Scientist: The starting design is a 71-residue minibinder against the ribosomal protein S18 acetylase RimI from Kaistiaceae.

Target: MKLASMSTIDTTRLSIGDAHELAPLLAACAQERNRGAPRRPDEFYAELLLNDRTAEILGARLEGRLAGFAVFFDLPDMMNGRRIGQLNEMFVIQDSREQGVEKALLDAVAGEAAKRDWDNLRWLVPEKPPVARALAERFGHPGGWAAFSVAIR

Starting binder: SNKPLSDRMVDQMKEFIAELEAKVASGKASDEDKEVLAALKEAASKPDPFDALFFLLFGDGDGYQSITINN

How does it sit?

Colleague: All structures and outcomes here are computed, with no laboratory measurement behind them. The binder's first helix lies against target L106 and F139, with salt bridges to target K103 and R138. Its second helix covers target P130 and V131, and its third meets target M90, E102 and L135. This design is our initial reference.

Scientist: What does F54W do in the third helix?

Colleague: Predicted binding is unchanged. Tryptophan keeps phenylalanine's contacts with target M90 and E102 and adds L87, L106 and W123. Binder F58 loses target M90, so the larger ring may partly just redistribute packing.

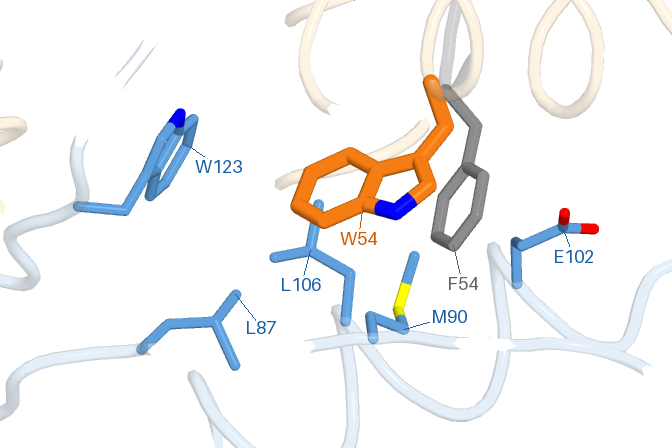
F54W beside target L87, M90, E102, L106 and W123, with the old side chain gray, the new one orange and target residues blue. Each close-up shows one of several predicted models, with close polar atoms joined by dashes; some don't hold up in repeat predictions, and the text doesn't count them.

Scientist: And the mutant E32D/F55V/Y64L?

Colleague: Predicted affinity is about the same. Aspartate still meets target P130. The small valine gives up target R97, while L64 in the binder's strand finds target N88 and E89, possibly compensating.

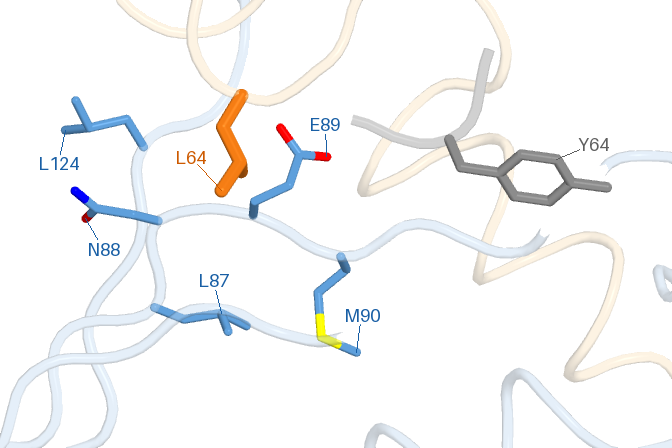
Y64L near target N88 and E89, with the old binder overlaid on the new pose.

Scientist: What about L5I/E32D/V36E, across the first two helices?

Colleague: Predicted binding stays level. Isoleucine preserves the packing against target L106 and A110 but loses a backbone hydrogen bond to D107. Binder positions 32 and 36 both leave target P130, a loss that seems tolerable.

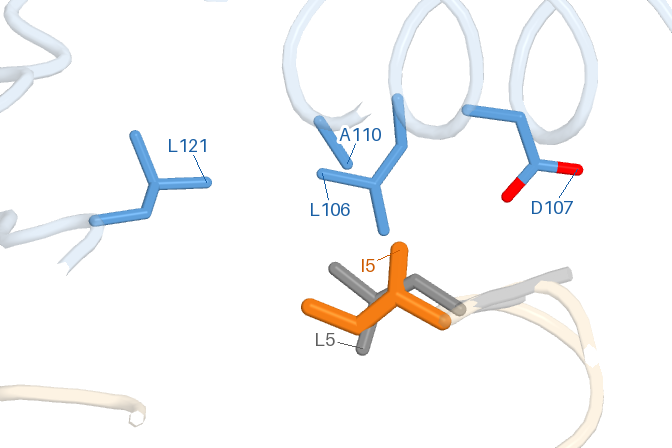
L5I among target L106, D107, A110 and L121.

Scientist: How does L57V fare in the third helix?

Colleague: It is predicted to bind about equally well. Leucine touches target F139, whereas valine touches W123 and L135, trading one hydrophobic patch for another.

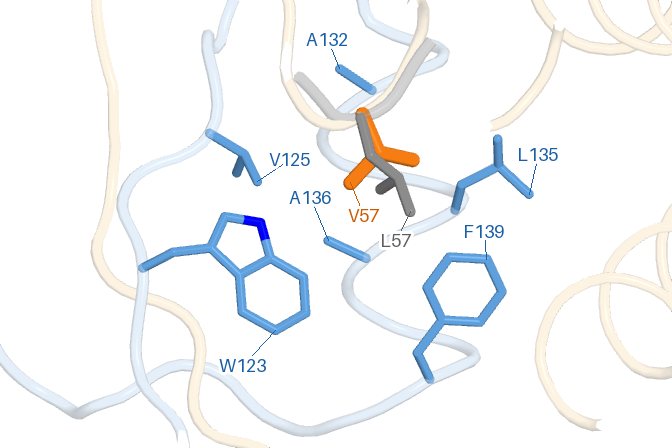
L57V with target W123, L135 and F139.

Scientist: And D48H, in the loop before that helix?

Colleague: Predicted binding is improved, and this becomes the reference. Aspartate only grazes target G100, while histidine rests against target E98. Binder D51 also shifts its hydrogen bonding from the backbone of target E98 to those of Q99 and G100. Removing a negative charge near the target's glutamates plausibly helps.

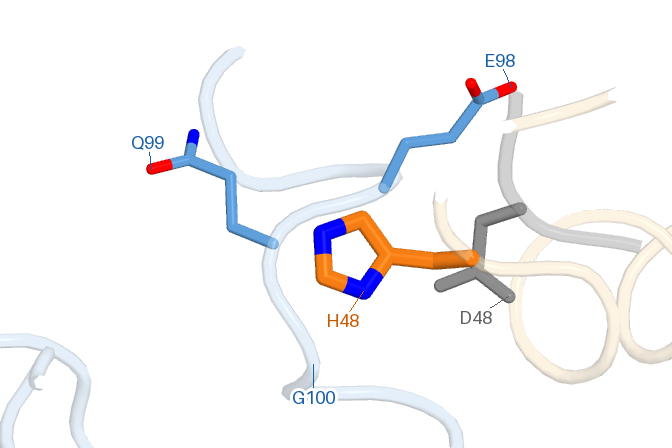
D48H beside target E98, Q99 and G100.

Scientist: What happens with E15R, a charge reversal in the first helix?

Colleague: Predicted affinity hardly moves. The salt bridge to target R138 gives way to neighbouring positive charges, though a new hydrogen bond from binder Q12 to that arginine may offset this.

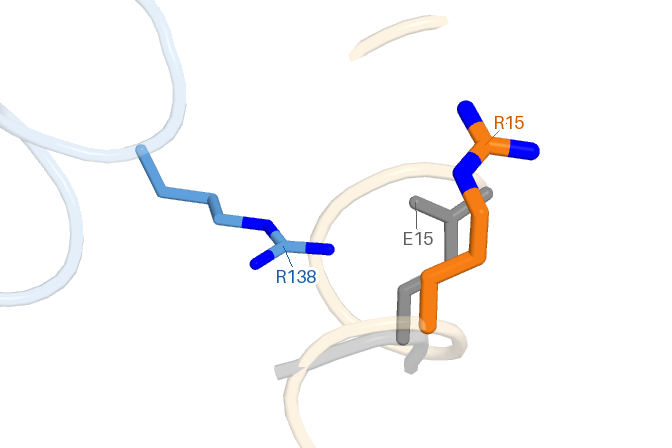
E15R next to target R138.

Scientist: And N70H, at the end of the strand?

Colleague: Predicted binding is unchanged. Asparagine only brushes target H141 and histidine finds no lasting partner, so there seems little to lose.

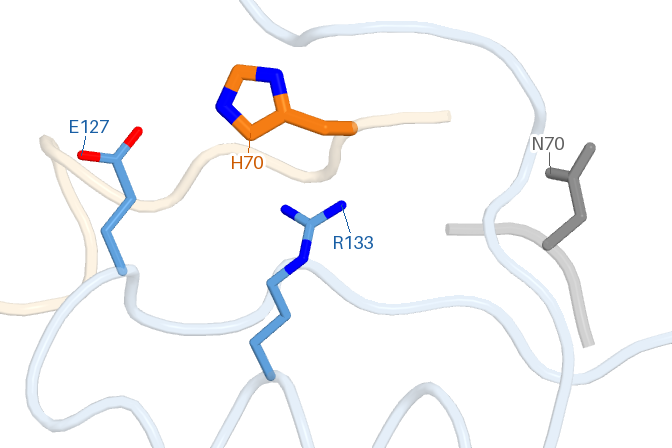
N70H with target E127 and R133, the old binder superimposed on the new pose.

Scientist: What does F55Y do in the third helix?

Colleague: It is predicted to bind better and joins D48H in the reference. The ring still lies against target R97 and E102, and the added hydroxyl hydrogen-bonds to E102. Since valine was tolerated here in a combined mutant, the gain probably comes from that bond more than from ring packing.

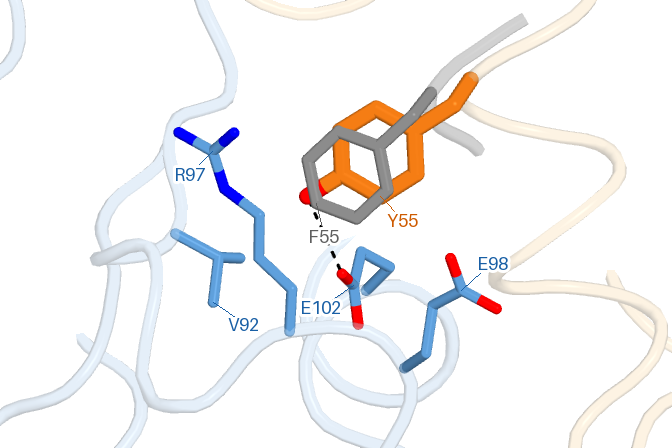
F55Y among target V92, R97, E98 and E102.

Scientist: How about L56I/S66P/N71L?

Colleague: Predicted affinity is higher, and all three mutations carry forward. Where asparagine scarcely reaches target N120, the terminal leucine nestles against target W118 through L121 and pairs its backbone with D119. Proline exchanges contact with target L124 and a backbone bond to V125 for packing against W145, and isoleucine adds target A132. Anchoring the strand's end is a plausible reason, but no mutation is isolated.

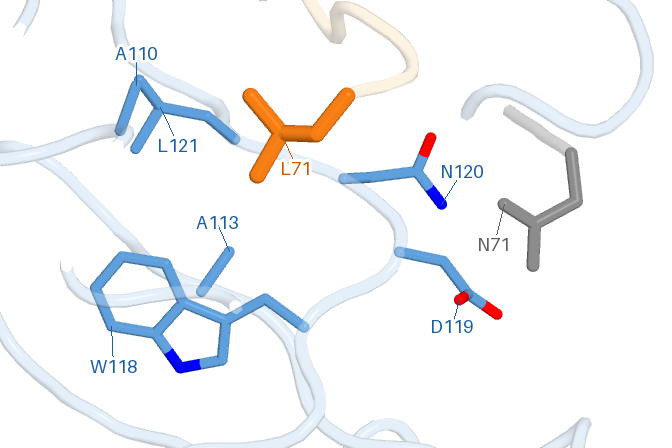
N71L beside target W118, D119, N120 and L121, with the old binder overlaid on the new pose.

Scientist: And F58S, just after the third helix?

Colleague: Predicted binding holds steady, so the reference stands. Serine loses all the ring's packing against target L87, M90 and W123. Binder F54 picks up target W123, which may help make that ring dispensable.

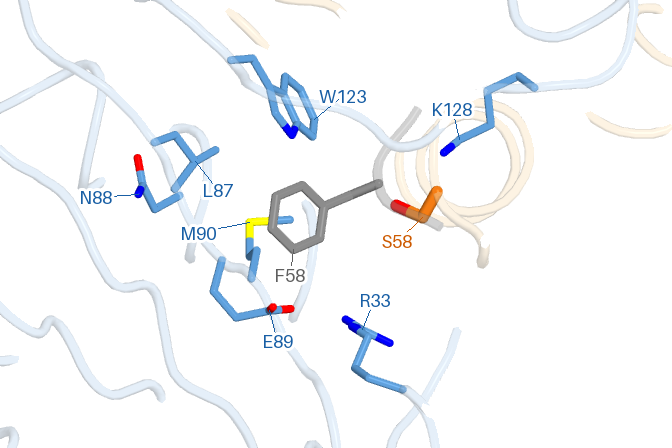
F58S near target L87, M90 and W123.

Scientist: What comes of I56L/F58Q/I67M?

Colleague: This mutant is predicted to bind better and becomes the reference. The restored leucine drops target A132, and glutamine abandons the ring's hydrophobic contacts, only skimming target R33 and P126. In the strand, methionine keeps the backbone bond to target W123 and the packing against W123, V125 and A136, while also reaching F139.

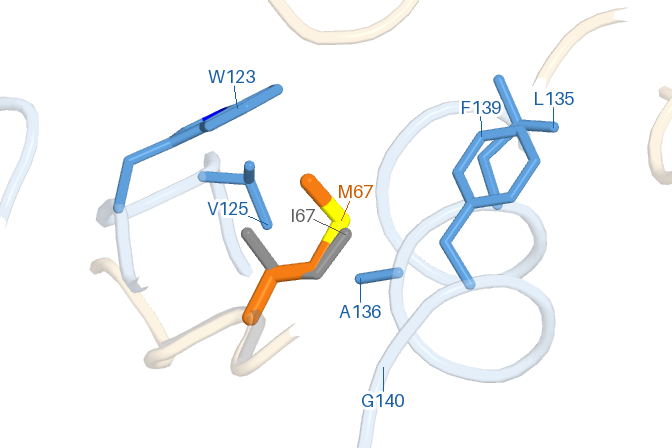
I67M among target W123, V125, A136 and F139.

Scientist: What if M67I is made alone?

Colleague: Predicted binding is reduced, so methionine stays. Isoleucine retains the backbone bond and the other packing but loses target F139. This reversal isolates a contribution from methionine, whose longer, flexible chain probably fits the pocket better than a branched one.

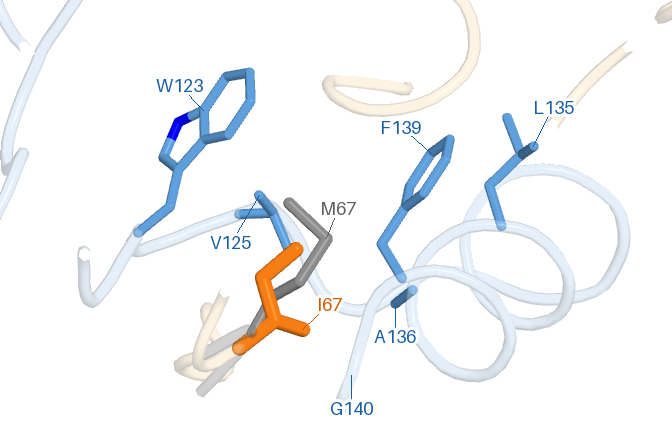
M67I with target W123, V125, A136 and F139.

Scientist: And L56F/D60T/Q65R?

Colleague: Predicted affinity is similar to the reference's. Phenylalanine covers target V131 and L135 as leucine does, and threonine loses only a glancing loop contact with target N34. Arginine keeps the bond to target V125, which runs between backbones and needs no particular side chain.

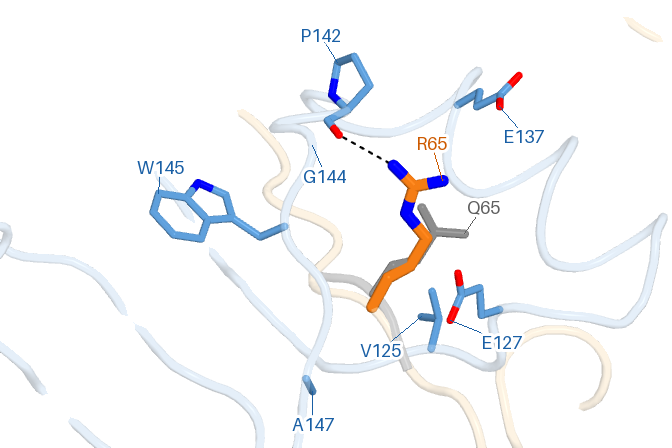
Q65R near target V125, E127, E137 and W145.

Scientist: What does Q12H do in the first helix?

Colleague: It leaves predicted binding unchanged. Both side chains lean on target F139, so histidine appears to fill the same role.

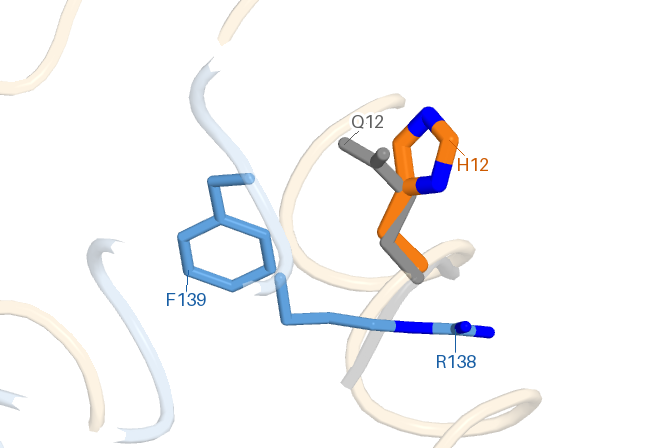
Q12H beside target R138 and F139.

Scientist: How does H48Y/Q65F/M67F fare?

Colleague: It is predicted to bind worse. Tyrosine keeps histidine's loop contacts, and binder F65 gains broad packing, including target P126 and R133. However, binder F67 loses target F139, and binder N70 loses a hydrogen bond to target D119. The lost F139 contact echoes M67I, although the combination prevents assigning blame.

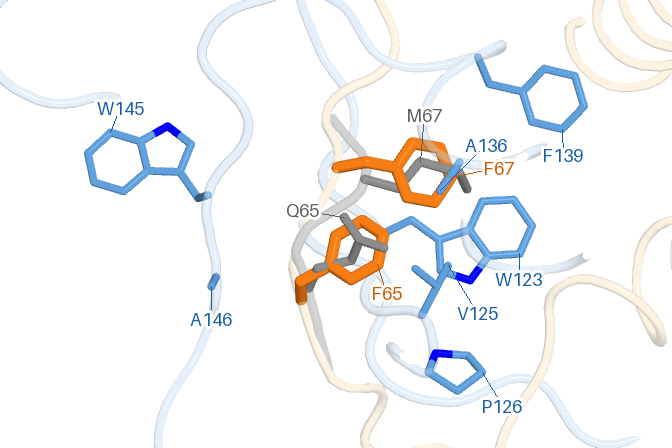
M67F and Q65F among target W123, V125, P126, A136 and F139.

Scientist: And F16I/E32W/L57A, with a mutation in each helix?

Colleague: Predicted affinity is lower. Isoleucine loses target A134, and tryptophan gains target V131 but forfeits a salt bridge to R133. Alanine is too short to keep leucine's packing against target W123, V125 and L135. Thinner hydrophobic packing is a likely cause, though any of the three could contribute.

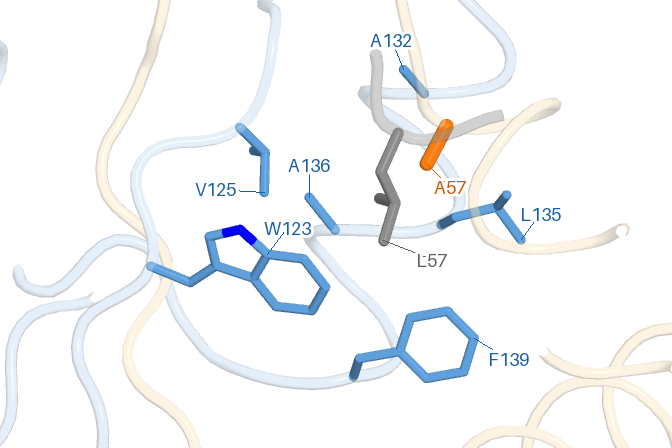
L57A with target W123, V125, A132 and L135.

Scientist: What about E32I alone?

Colleague: Predicted binding is essentially unchanged. Isoleucine stays against target P130 without the salt bridge to R133. That suggests losing the bridge is not enough to explain the previous mutant.

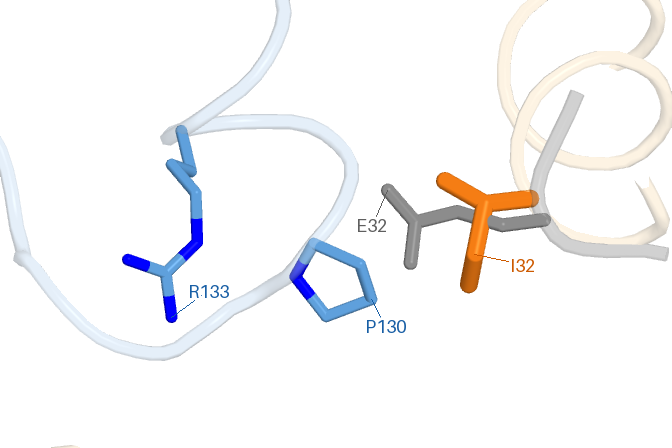
E32I beside target P130 and R133.

Scientist: And E15L/V36L/M67G?

Colleague: Predicted binding is reduced. Binder L15 cannot form the salt bridge to target R138, and binder L36 keeps target V131 but loses P130 and A134. Glycine loses both methionine's packing and its backbone bond to target W123. Positions 15 and 36 have tolerated other changes, making glycine the leading suspect, though it is not isolated.

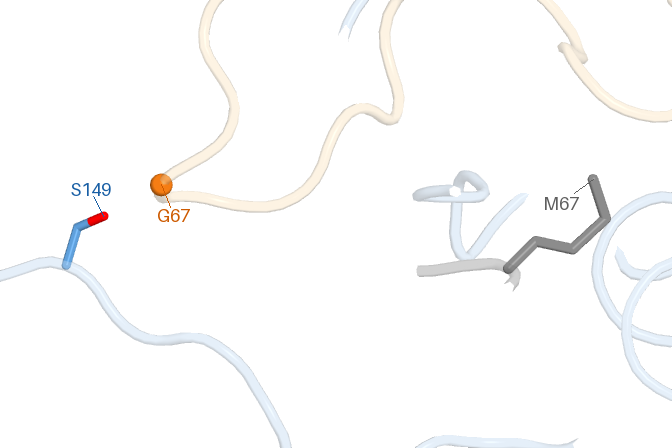
M67G with target S149, the old binder superimposed on the new pose.

Scientist: What does F16W do in the first helix?

Colleague: It is predicted to bind worse. Tryptophan keeps target A134 and R138 and adds L135, but its neighbours lose contacts: binder E15 with target R138, binder V36 with target A134, and binder L40 with target L135. The larger ring may crowd them.

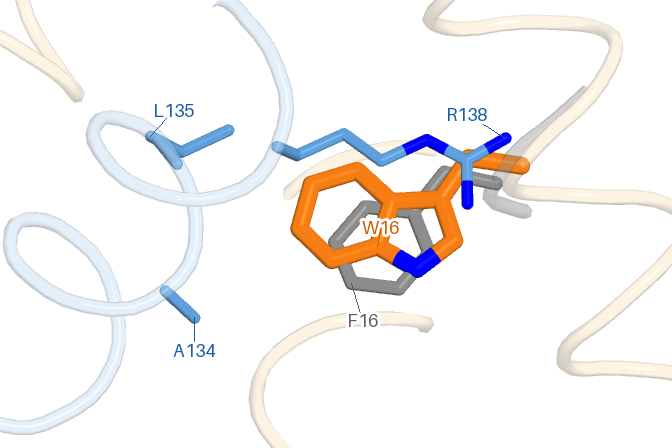
F16W against target A134, L135 and R138.

Scientist: Which design comes out best overall?

Colleague: The one carrying D48H/F55Y/F58Q/S66P/I67M/N71L. It is predicted to bind far better than the start, with a confidently modelled interface.

Its sequence is: SNKPLSDRMVDQMKEFIAELEAKVASGKASDEDKEVLAALKEAASKPHPFDALFYLLQGDGDGYQPMTINL

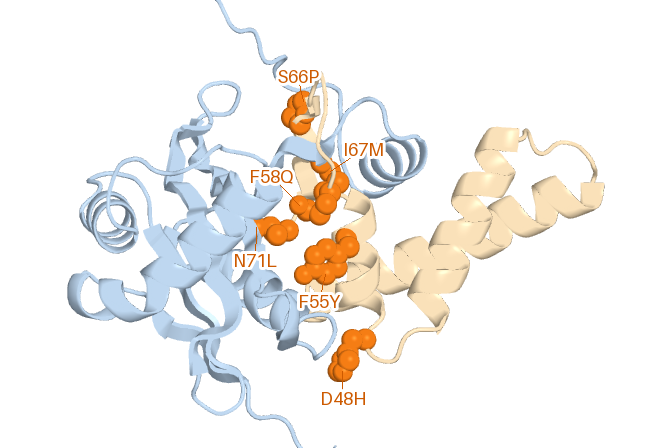
The whole final complex, with the target pale blue, the binder pale orange and side chains that differ from the start as orange spheres.

Scientist: So what does this target want from a binder?

Colleague: The predictions favor a strand that pairs its backbone with target D119, L121, W123 and V125, with a flexible methionine at binder position 67 reaching target F139. Binder P66 and L71 add packing along that strand, though their support comes only from a combined mutant. Near the acidic target residues E98 and E102, the predictions prefer histidine over aspartate at binder position 48 and a hydrogen-bonding tyrosine at 55.

Along the target helix bearing V131 and L135, they favor well-fitted hydrophobic side chains: phenylalanine at binder position 16 and probably leucine or valine at 57. The ring at binder position 58 and the salt bridges from 15 and 32 each appear dispensable. The changes to avoid are tryptophan at 16 and a return to isoleucine at 67, and less certainly glycine or phenylalanine at 67 and alanine at 57. Extra contacts from a bigger side chain do not by themselves raise predicted affinity.